The target is a methylated-DNA-[protein]-cysteine S-methyltransferase DNA binding domain-containing protein from Gammaproteobacteria.

Target sequence: MALIQTFNRKDVGKLNKRERIWQAVSRIPRGKVATYGQVARLAGLPGYARYVGYTMKMLPSGSKMPWFRVVNSQGQLSFPKHSEQYRAQQEKLEAEGVVFSEGKFCLQAYQWVID

Starting antibody Fv, with heavy (H:) and light (L:) chains each numbered sequentially: VH: QVQLQQSGPRLVRPSQTLSLTCAISGDSVTNDFDAWSWIRQSPSRGLEWLGRTFYIDGWFNDYAVSVKSRITVNPDTSRNQFTLQLNSVTPEDTALYYCARSKLFGKGFDIWGQGTLVTVSS VL: QSALTQPASVSGSPGQSITISCTGTSSDIGGYNYVSWYQQHPDKAPKVLLYEVSKRASGVSSRFSGSKSGNTASLTISGLQAEDQADYHCSSTAGNGTIVFGGGTKLTVL

This is the structural model for those sequences.
Amino acid sequence: MALIQTFNRKDVGKLNKRERIWQAVSRIPRGKVATYGQVARLAGLPGYARYVGYTMKMLPSGSKMPWFRVVNSQGQLSFPKHSEQYRAQQEKLEAEGVVFSEGKFCLQAYQWVID
Amino acid sequence: QVQLQQSGPRLVRPSQTLSLTCAISGDSVTNDFDAWSWIRQSPSRGLEWLGRTFYIDGWFNDYAVSVKSRITVNPDTSRNQFTLQLNSVTPEDTALYYCARSKLFGKGFDIWGQGTLVTVSS
Amino acid sequence: QSALTQPASVSGSPGQSITISCTGTSSDIGGYNYVSWYQQHPDKAPKVLLYEVSKRASGVSSRFSGSKSGNTASLTISGLQAEDQADYHCSSTAGNGTIVFGGGTKLTVL
């Protein structure tokens, strides 16, 4: 909520690292996914993939940020397989048309390609 | 076994800088997803988290709004410790100061230092 | 002023159950599931009891349980024992990666 308000500023050079990551995540289209490393690179923070993961986990409950579109490079969700977070992320991605088979999806089919 | 050992002066005069050190054994200040905090306790305000430092792909800090203009928390990787600097102290900064470890994701403060009672007076 | 509100004191008799409340806002307890509870005996550092609202720290008795509803978290101690007499503190993650504590609750076992 408060994060979205700070992203209304157009001066990208003054955004802190956390804000740049949130801006990059907000750009992932419905029905597409991005890897943690891809989000880091889009935010101008190559090498910060683990920090991207941290910022997704620190979003407040009910956040409108599409955190669920961020996945690992193996086409899998990073939460423990039996966790509520895993189920929630999978359900949100399935609602956007991502097809899972045995806990995996085809990353190449759904990964956001930026031309 | 992880232990935190505090050091620093117990008497500081008003307007000076309060400096404390927390030495870490059994863990590394650079350990991923560990956060290293300073927390103080006084009869009038109870426990008050002041700030932290942590390493995830780089060094980061978070500071409480109430002290943000006066506080610095720094890691010292060569000595495996972290420090508190609180500038421009007043008698209201008199408190029992703790350093503490937590995980960045919700595990609470599971390891605490022994505490240092700091008195700010002339 | 603590950011989270706890009652100043509570009391109970051995064998009873008591509940300590911790009330914040949508920016801390209501917005995050990173509520922790600490027990502090006189002249000792706090010891974590619960984290992530309801998860018990290693070695903590199942007599201690936690929950939250809206902006209020609760610690329940069942089967009160004399050694439960202590101060109890809650904490939560808040905006911008900060952490806030409650004012503390003194539990007296009668």
């Amino acid at each position: 909520m408060a994060l979205i308000q700070t992203f209304n500023r157009k001066d990208v050079g003054k955004l802190n690292k956390r804000e740049r990551i949130w801006q990059a995540v907000s750009r992932i289209p419905r029905g597409k996914v991005a890897t943690y490393g891809q989000v880091a690179r889009l935010a101008g923070l190559p090498g910060y993939a683990r920090y991207v993961g941290y910022t997704m986990k620190m979003l407040p409950s009910g956040s409108k940020m599409p955190w669920f579109r961020v996945v690992n490079s193996q086409g899998q969700l990073s939460f423990p397989k039996h966790s509520e977070q895993y189920r929630a992320q999978q359900e949100k991605l399935e609602a956007e048309g991502v097809v899972f088979s045995e806990g995996k999806f085809c990353l190449q089919a759904y990964q956001w390609v930026i031309d | 076994q992880v232990q935190l050992q505090q050091s620093g002066p117990r008497l500081v005069r008003p307007s000076q800088t309060l400096s404390l050190t927390c030495a870490i054994s059994g863990d590394s200040v650079t350990n991923d997803f560990d956060a290293w905090s300073w927390i103080r306790q006084s009869p009038s305000r109870g426990l008050e988290w002041l700030g932290r430092t942590f390493y995830i792909d780089g060094w980061f800090n978070d500071y409480a709004v109430s002290v943000k203009s006066r506080i610095t928390v720094n890691p010292d990787t060569s000595r495996n410790q972290f420090t508190l600097q609180l500038n421009s102290v007043t008698p209201e900064d008199t408190a029992l100061y703790y350093c503490a470890r937590s995980k960045l994701f919700g595990k609470g403060f599971d390891i605490w230092g022994q505490g240092t009672l700091v008195t700010v007076s002339s | 002023q603590s950011a989270l509100t706890q009652p100043a004191s509570v009391s109970g008799s051995p064998g009873q159950s008591i509940t300590i409340s911790c009330t914040g806002t949508s920016s801390d307890i209501g917005g995050y599931n990173y509520v922790s509870w600490y027990q502090q005996h006189p002249d000792k550092a706090p010891k974590v009891l619960l984290y992530e609202v309801s998860k018990r720290a290693s070695g903590v008795s199942s007599r201690f349980s936690g929950s939250k509803s809206g902006n209020t978290a609760s610690l329940t101690i069942s089967g009160l024992q004399a050694e439960d007499q202590a101060d109890y503190h809650c904490s939560s993650t808040a905006g911008n990666g900060t952490i806030v504590f409650g004012g503390g609750t003194k539990l007296t076992v009668l």

All structures and effects on binding described here are computed, not measured.

## Candidate 1

H:arginine 52 to lysine in CDR-H2, together with L:tyrosine 32 to isoleucine in CDR-L1, is predicted to be neutral. The lysine loses the arginine's hydrogen bond to target Tyr54, while the isoleucine still rests against target Pro60. New packing of L:Tyr34 and L:Thr93 against target Met58 may offset the loss. The starting design remains the template, the running best on which each candidate is built.

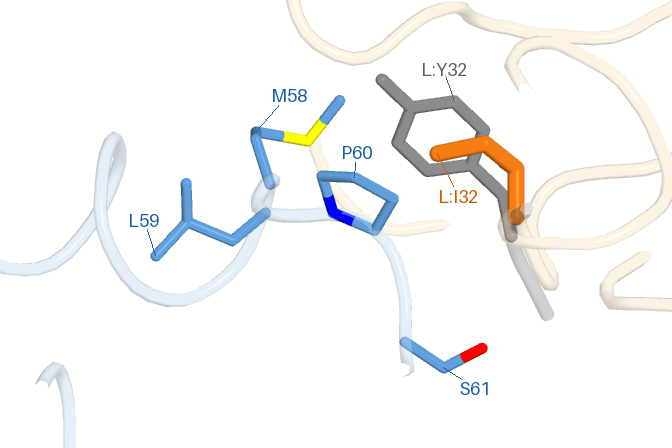
L:tyrosine 32 to isoleucine near target Met58, Pro60 and Ser61, with the old side chain gray, the new one orange and target residues blue. Dashes in these pictures mark polar contacts in a single prediction; the text counts only contacts that most of the models share.

## Candidate 2

L:asparagine 33 to leucine, in CDR-L1, leaves predicted affinity about the same. Neither residue makes a lasting contact with the target, which probably explains why a greasy side chain can replace a polar one. The template is unchanged.

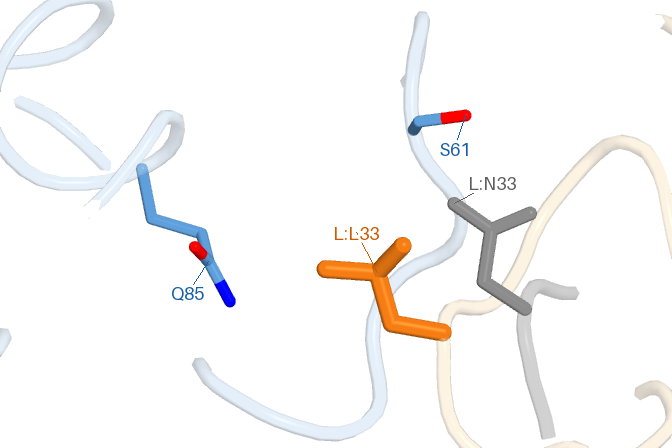
L:asparagine 33 to leucine, with target Ser61 and Gln85.

## Candidate 3

With L:glycine 31 to tyrosine and L:tyrosine 32 to tryptophan, both in CDR-L1, the modelled interaction gets much weaker. In the template, the glycine forms a backbone-to-backbone hydrogen bond with target Ser61, and the tyrosine lies against target Pro60. The candidate cannot be placed reliably. Added bulk may crowd the loop, but neither substitution can be blamed alone, and neither is kept.

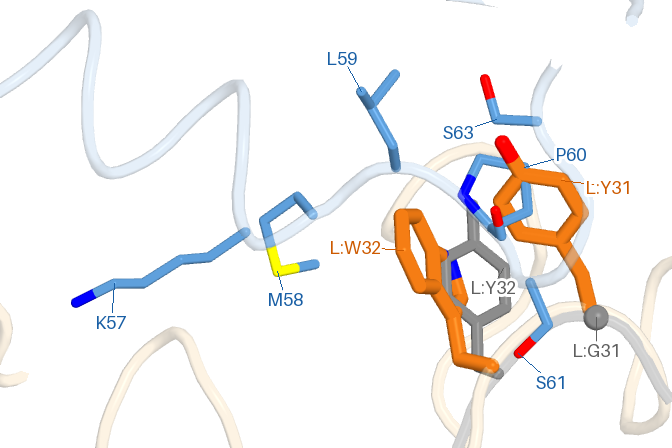
L:glycine 31 to tyrosine and L:tyrosine 32 to tryptophan, overlaid on the template's pose near target Pro60 and Ser61.

## Candidate 4

Two CDR-H2 substitutions, H:phenylalanine 54 to tyrosine and H:aspartate 57 to arginine, are predicted to weaken binding greatly. H:Phe54 leans on target Tyr54, while H:Asp57 forms a salt bridge with target Arg50 and hydrogen bonds with the backbone of target Arg50 and Tyr51. No dependable arrangement emerges for the candidate. Charge reversal beside that arginine is a plausible cause, though it is not isolated here. The template stands.

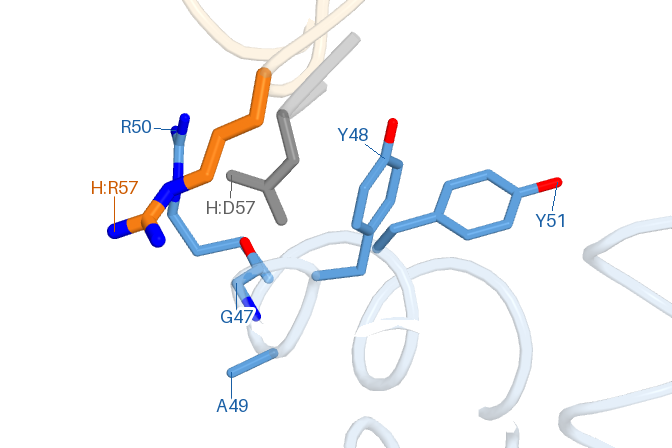
H:aspartate 57 to arginine, overlaid on the template's pose beside target Gly47 through Tyr51.

## Candidate 5

Predicted affinity decreases sharply with H:phenylalanine 54 to tyrosine and H:phenylalanine 60 to tyrosine in CDR-H2. In the template, the first ring meets target Tyr54 and the second meets target Lys17, Tyr48 and Tyr51. Each gains only a hydroxyl, yet the complex becomes uncertain, suggesting that at least one site accommodates it poorly. Both substitutions are dropped.

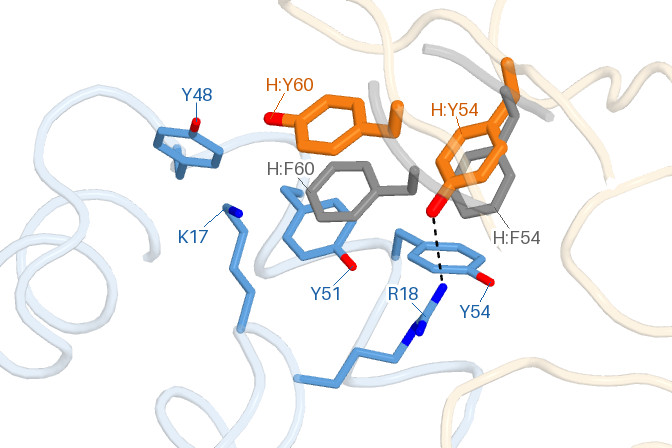
H:phenylalanine 54 to tyrosine and H:phenylalanine 60 to tyrosine, with target Lys17, Tyr48, Tyr51 and Tyr54.

## Candidate 6

H:glycine 58 to phenylalanine, in CDR-H2, is predicted to be strongly deleterious. The glycine only grazes target Tyr48, and the candidate has no trustworthy placement. The loop may need glycine's backbone freedom or lack room for a ring. Glycine stays.

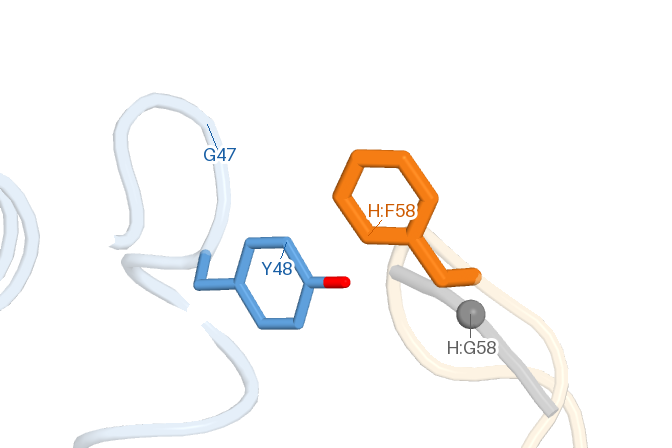
H:glycine 58 to phenylalanine, with target Gly47 and Tyr48.

## Candidate 7

H:phenylalanine 60 to histidine, in CDR-H2, is predicted to strengthen binding. Histidine keeps the packing against target Lys17, Tyr48 and Tyr51. Nearby, H:Phe54 gains contact with target Tyr51, and the H:Asp57 backbone gains a hydrogen bond to target Tyr48. The smaller, more polar ring may let the loop settle more closely. This candidate becomes the template.

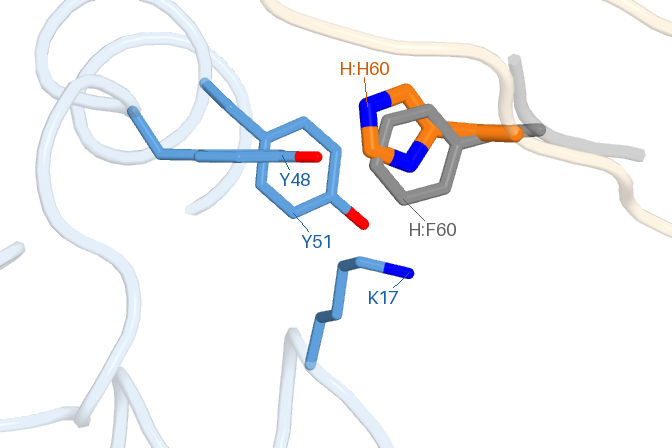
H:phenylalanine 60 to histidine, with target Lys17, Tyr48 and Tyr51.

## Candidate 8

Combining H:aspartate 32 to threonine in CDR-H1 with L:glycine 31 to glutamine in CDR-L1 makes the modelled interaction far weaker. Threonine cannot reproduce the aspartate's salt bridge to target Arg50, and glutamine may disturb the glycine's backbone hydrogen bonds with target Ser61. The structure is too uncertain to separate these effects, and the template is retained.

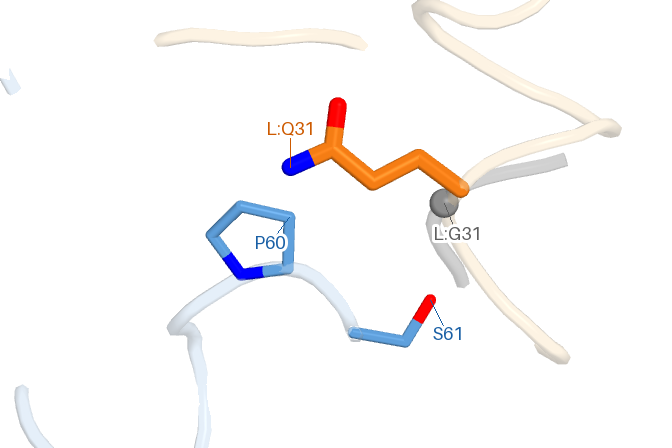
L:glycine 31 to glutamine, overlaid on the template's pose near target Pro60 and Ser61.

## Candidate 9

H:aspartate 57 to tyrosine in CDR-H2, paired with L:glycine 30 to serine in CDR-L1, is predicted to be highly deleterious. The aspartate pairs with target Arg50 and bonds to the target backbone from Ala49 to Tyr51, whereas the glycine only brushes target Ser61. Losing the carboxylate seems the likelier cause, although no reliable model of the candidate confirms it. Neither substitution is carried forward.

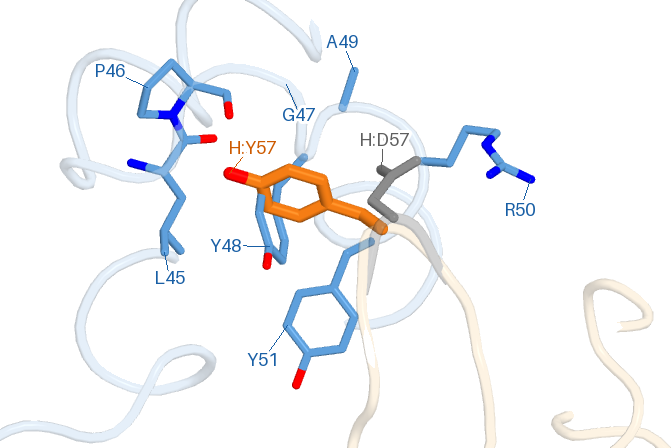
H:aspartate 57 to tyrosine, overlaid on the template's pose beside target Leu45 through Tyr51.

## Candidate 10

With H:phenylalanine 105 to proline, in CDR-H3, predicted affinity increases. Phenylalanine touches target Tyr54, Lys57 and Met58, and proline keeps only Tyr54, so the contacts do not explain the gain. Proline's restricted backbone might hold the loop in a suitable shape. The substitution joins the template.

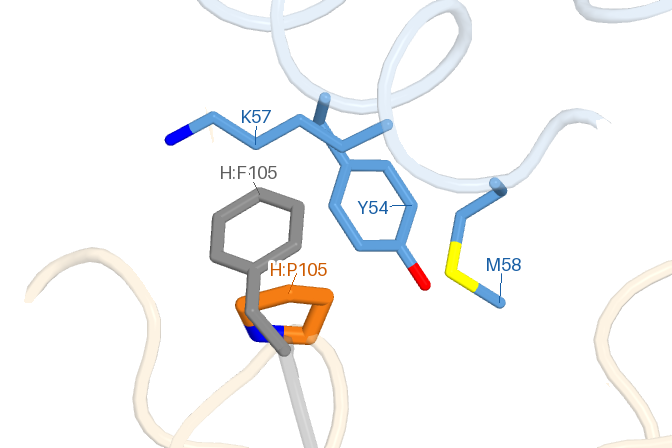
H:phenylalanine 105 to proline, with target Tyr54, Lys57 and Met58.

## Candidate 11

H:aspartate 32 to serine, in CDR-H1, is predicted to weaken binding severely. The substitution removes the charge that pairs with target Arg50, and the complex can no longer be modelled with confidence. As it is made alone, it suggests that a small polar residue cannot replace this acid, consistent with the threonine of candidate 8. Aspartate stays.

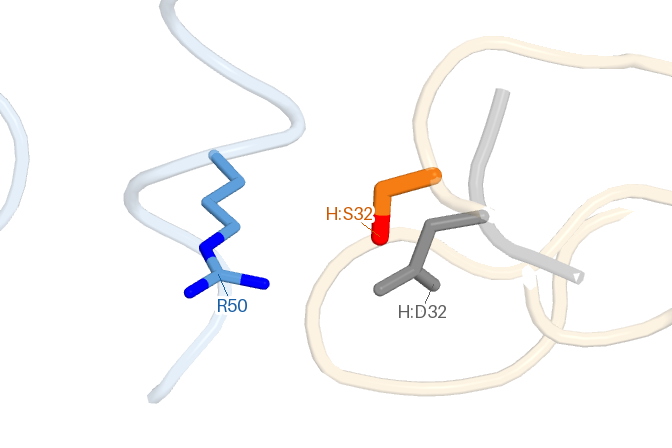
H:aspartate 32 to serine, with target Arg50.

## Candidate 12

The modelled interaction gets weaker with H:histidine 60 to tyrosine in CDR-H2. Tyrosine still meets target Lys17 and Tyr51 but loses target Tyr48. Since histidine also outranks phenylalanine, this site appears to prefer a compact ring. The template keeps histidine.

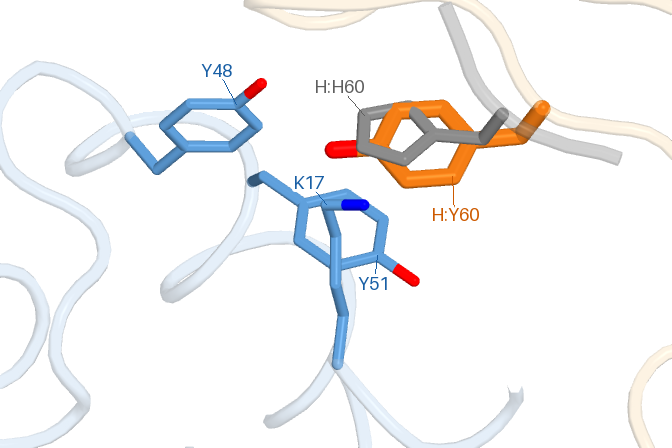
H:histidine 60 to tyrosine, with target Lys17, Tyr48 and Tyr51.

## Candidate 13

For H:phenylalanine 33 to glutamine, in CDR-H1, predicted affinity decreases steeply. The phenylalanine makes only glancing contact with target Arg50 and Tyr54, too little to explain the result, and the candidate finds no convincing placement. The ring may instead support the loop that presents H:Asp32. The template is unchanged.

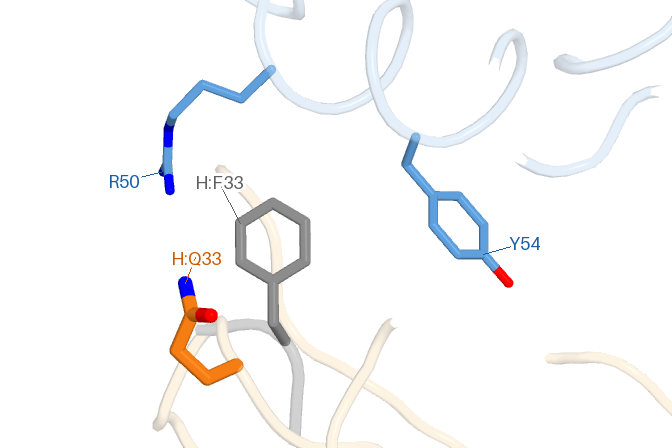
H:phenylalanine 33 to glutamine, overlaid on the template's pose near target Arg50 and Tyr54.

## Candidate 14

H:arginine 52 to valine, in CDR-H2, is predicted to be neutral. Valine loses the hydrogen bond to target Tyr54 and makes no persistent contact, but the H:Pro105 backbone now bonds to that tyrosine. As in candidate 1, the arginine's contact seems replaceable. The substitution is not adopted.

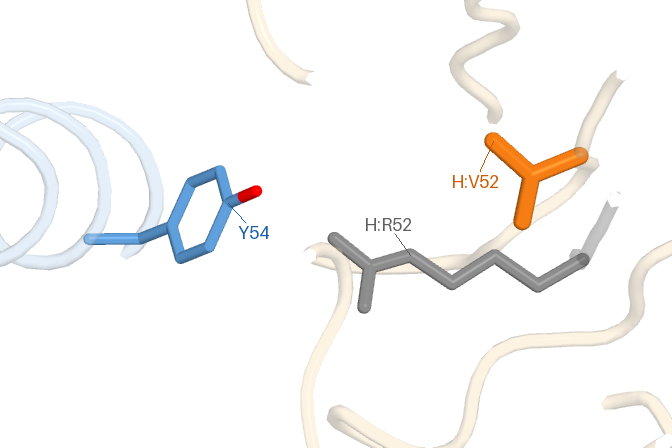
H:arginine 52 to valine, with target Tyr54.

## Candidate 15

H:alanine 35 to glycine in CDR-H1, together with L:glycine 97 to aspartate in CDR-L3, is predicted to be beneficial. Neither H:Ala35 nor H:Gly35 engages the target steadily. L:Gly97 only skims target Arg18 and Met58, whereas the aspartate packs against both and forms a salt bridge with Arg18.

Meanwhile, H:Arg52 loses its hydrogen bond to target Tyr54, and L:Tyr32 loses a hydrogen bond and packing with target Met58. The new charge pair plausibly outweighs these losses, but neither substitution is tested alone. Both enter the template.

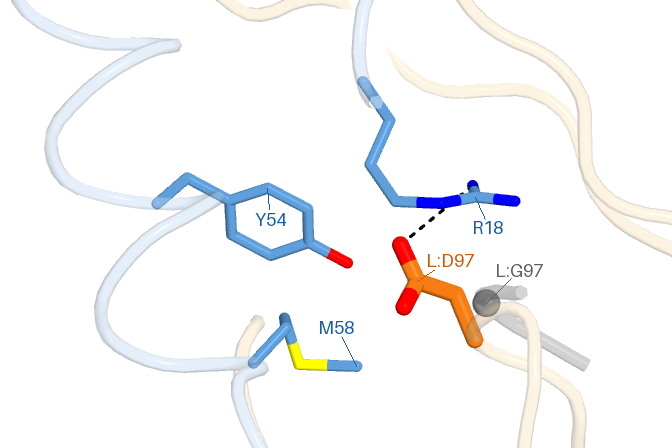
L:glycine 97 to aspartate, with target Arg18, Tyr54 and Met58.

## Candidate 16

With L:glycine 31 to aspartate, in CDR-L1, predicted affinity decreases. The backbone hydrogen bonds with target Ser61 persist and packing against target Pro60 is added, so the contacts leave the decline unexplained. A backbone shape that favors glycine would fit this result and candidates 3 and 8. Glycine is retained.

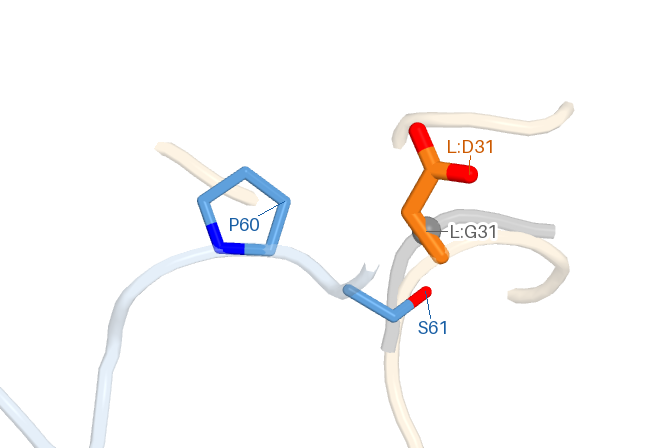
L:glycine 31 to aspartate, with target Pro60 and Ser61.

## Candidate 17

H:aspartate 57 to methionine, in CDR-H2, makes the modelled interaction much weaker. Methionine lies against target Tyr48 and Arg50, and its backbone bonds to Tyr48, but the salt bridge and the hydrogen bonds to the target backbone from Ala49 to Tyr51 disappear. H:Trp59 also loses its backbone hydrogen bond to target Lys17, while H:Arg52 regains its bond to target Tyr54. Packing apparently cannot replace the carboxylate, and the template stands.

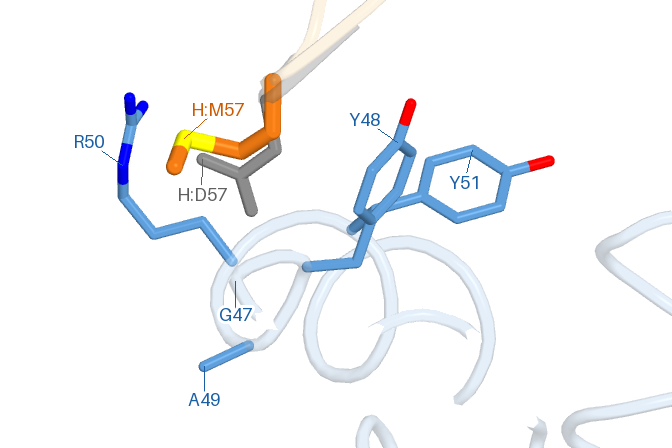
H:aspartate 57 to methionine, with target Gly47 through Tyr51.

## What the predictions favor

Candidate 15 is the best overall, with predicted binding far stronger than the starting design's. It carries H:alanine 35 to glycine, H:phenylalanine 60 to histidine, H:phenylalanine 105 to proline and L:glycine 97 to aspartate.

Final sequence: VH: QVQLQQSGPRLVRPSQTLSLTCAISGDSVTNDFDGWSWIRQSPSRGLEWLGRTFYIDGWHNDYAVSVKSRITVNPDTSRNQFTLQLNSVTPEDTALYYCARSKLPGKGFDIWGQGTLVTVSS VL: QSALTQPASVSGSPGQSITISCTGTSSDIGGYNYVSWYQQHPDKAPKVLLYEVSKRASGVSSRFSGSKSGNTASLTISGLQAEDQADYHCSSTAGNDTIVFGGGTKLTVL

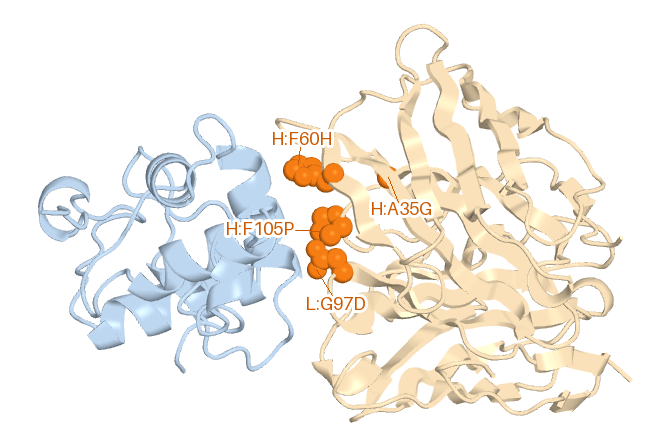
The final complex, with the target pale blue, the binder pale orange and side chains that differ from the start as orange spheres.

The predictions favor acidic side chains facing the target's arginines. H:Asp32 and H:Asp57 both pair with target Arg50, and H:Asp57 also accepts hydrogen bonds from the target backbone at the start of a helix, a site well suited to a carboxylate. H:Asp62 and L:Asp97 pair with target Arg18, though their individual contributions are untested.

Around these charges, the models place hydrophobic H:Phe54 and H:Ile56 against target Tyr51 and Tyr54, with H:Leu104 also on Tyr54. They favor the compact ring of H:His60 beside target Lys17, Tyr48 and Tyr51, and H:Pro105 over phenylalanine in CDR-H3. H:Arg52 and L:Asn33 tolerate the replacements tried.

The predictions argue against removing either acid at target Arg50, enlarging H:His60 to tyrosine, or adding side chains at L:Gly31. They also disfavor bulk at H:Gly58 and a polar replacement for H:Phe33, two positions that appear to matter despite having little direct contact with the target.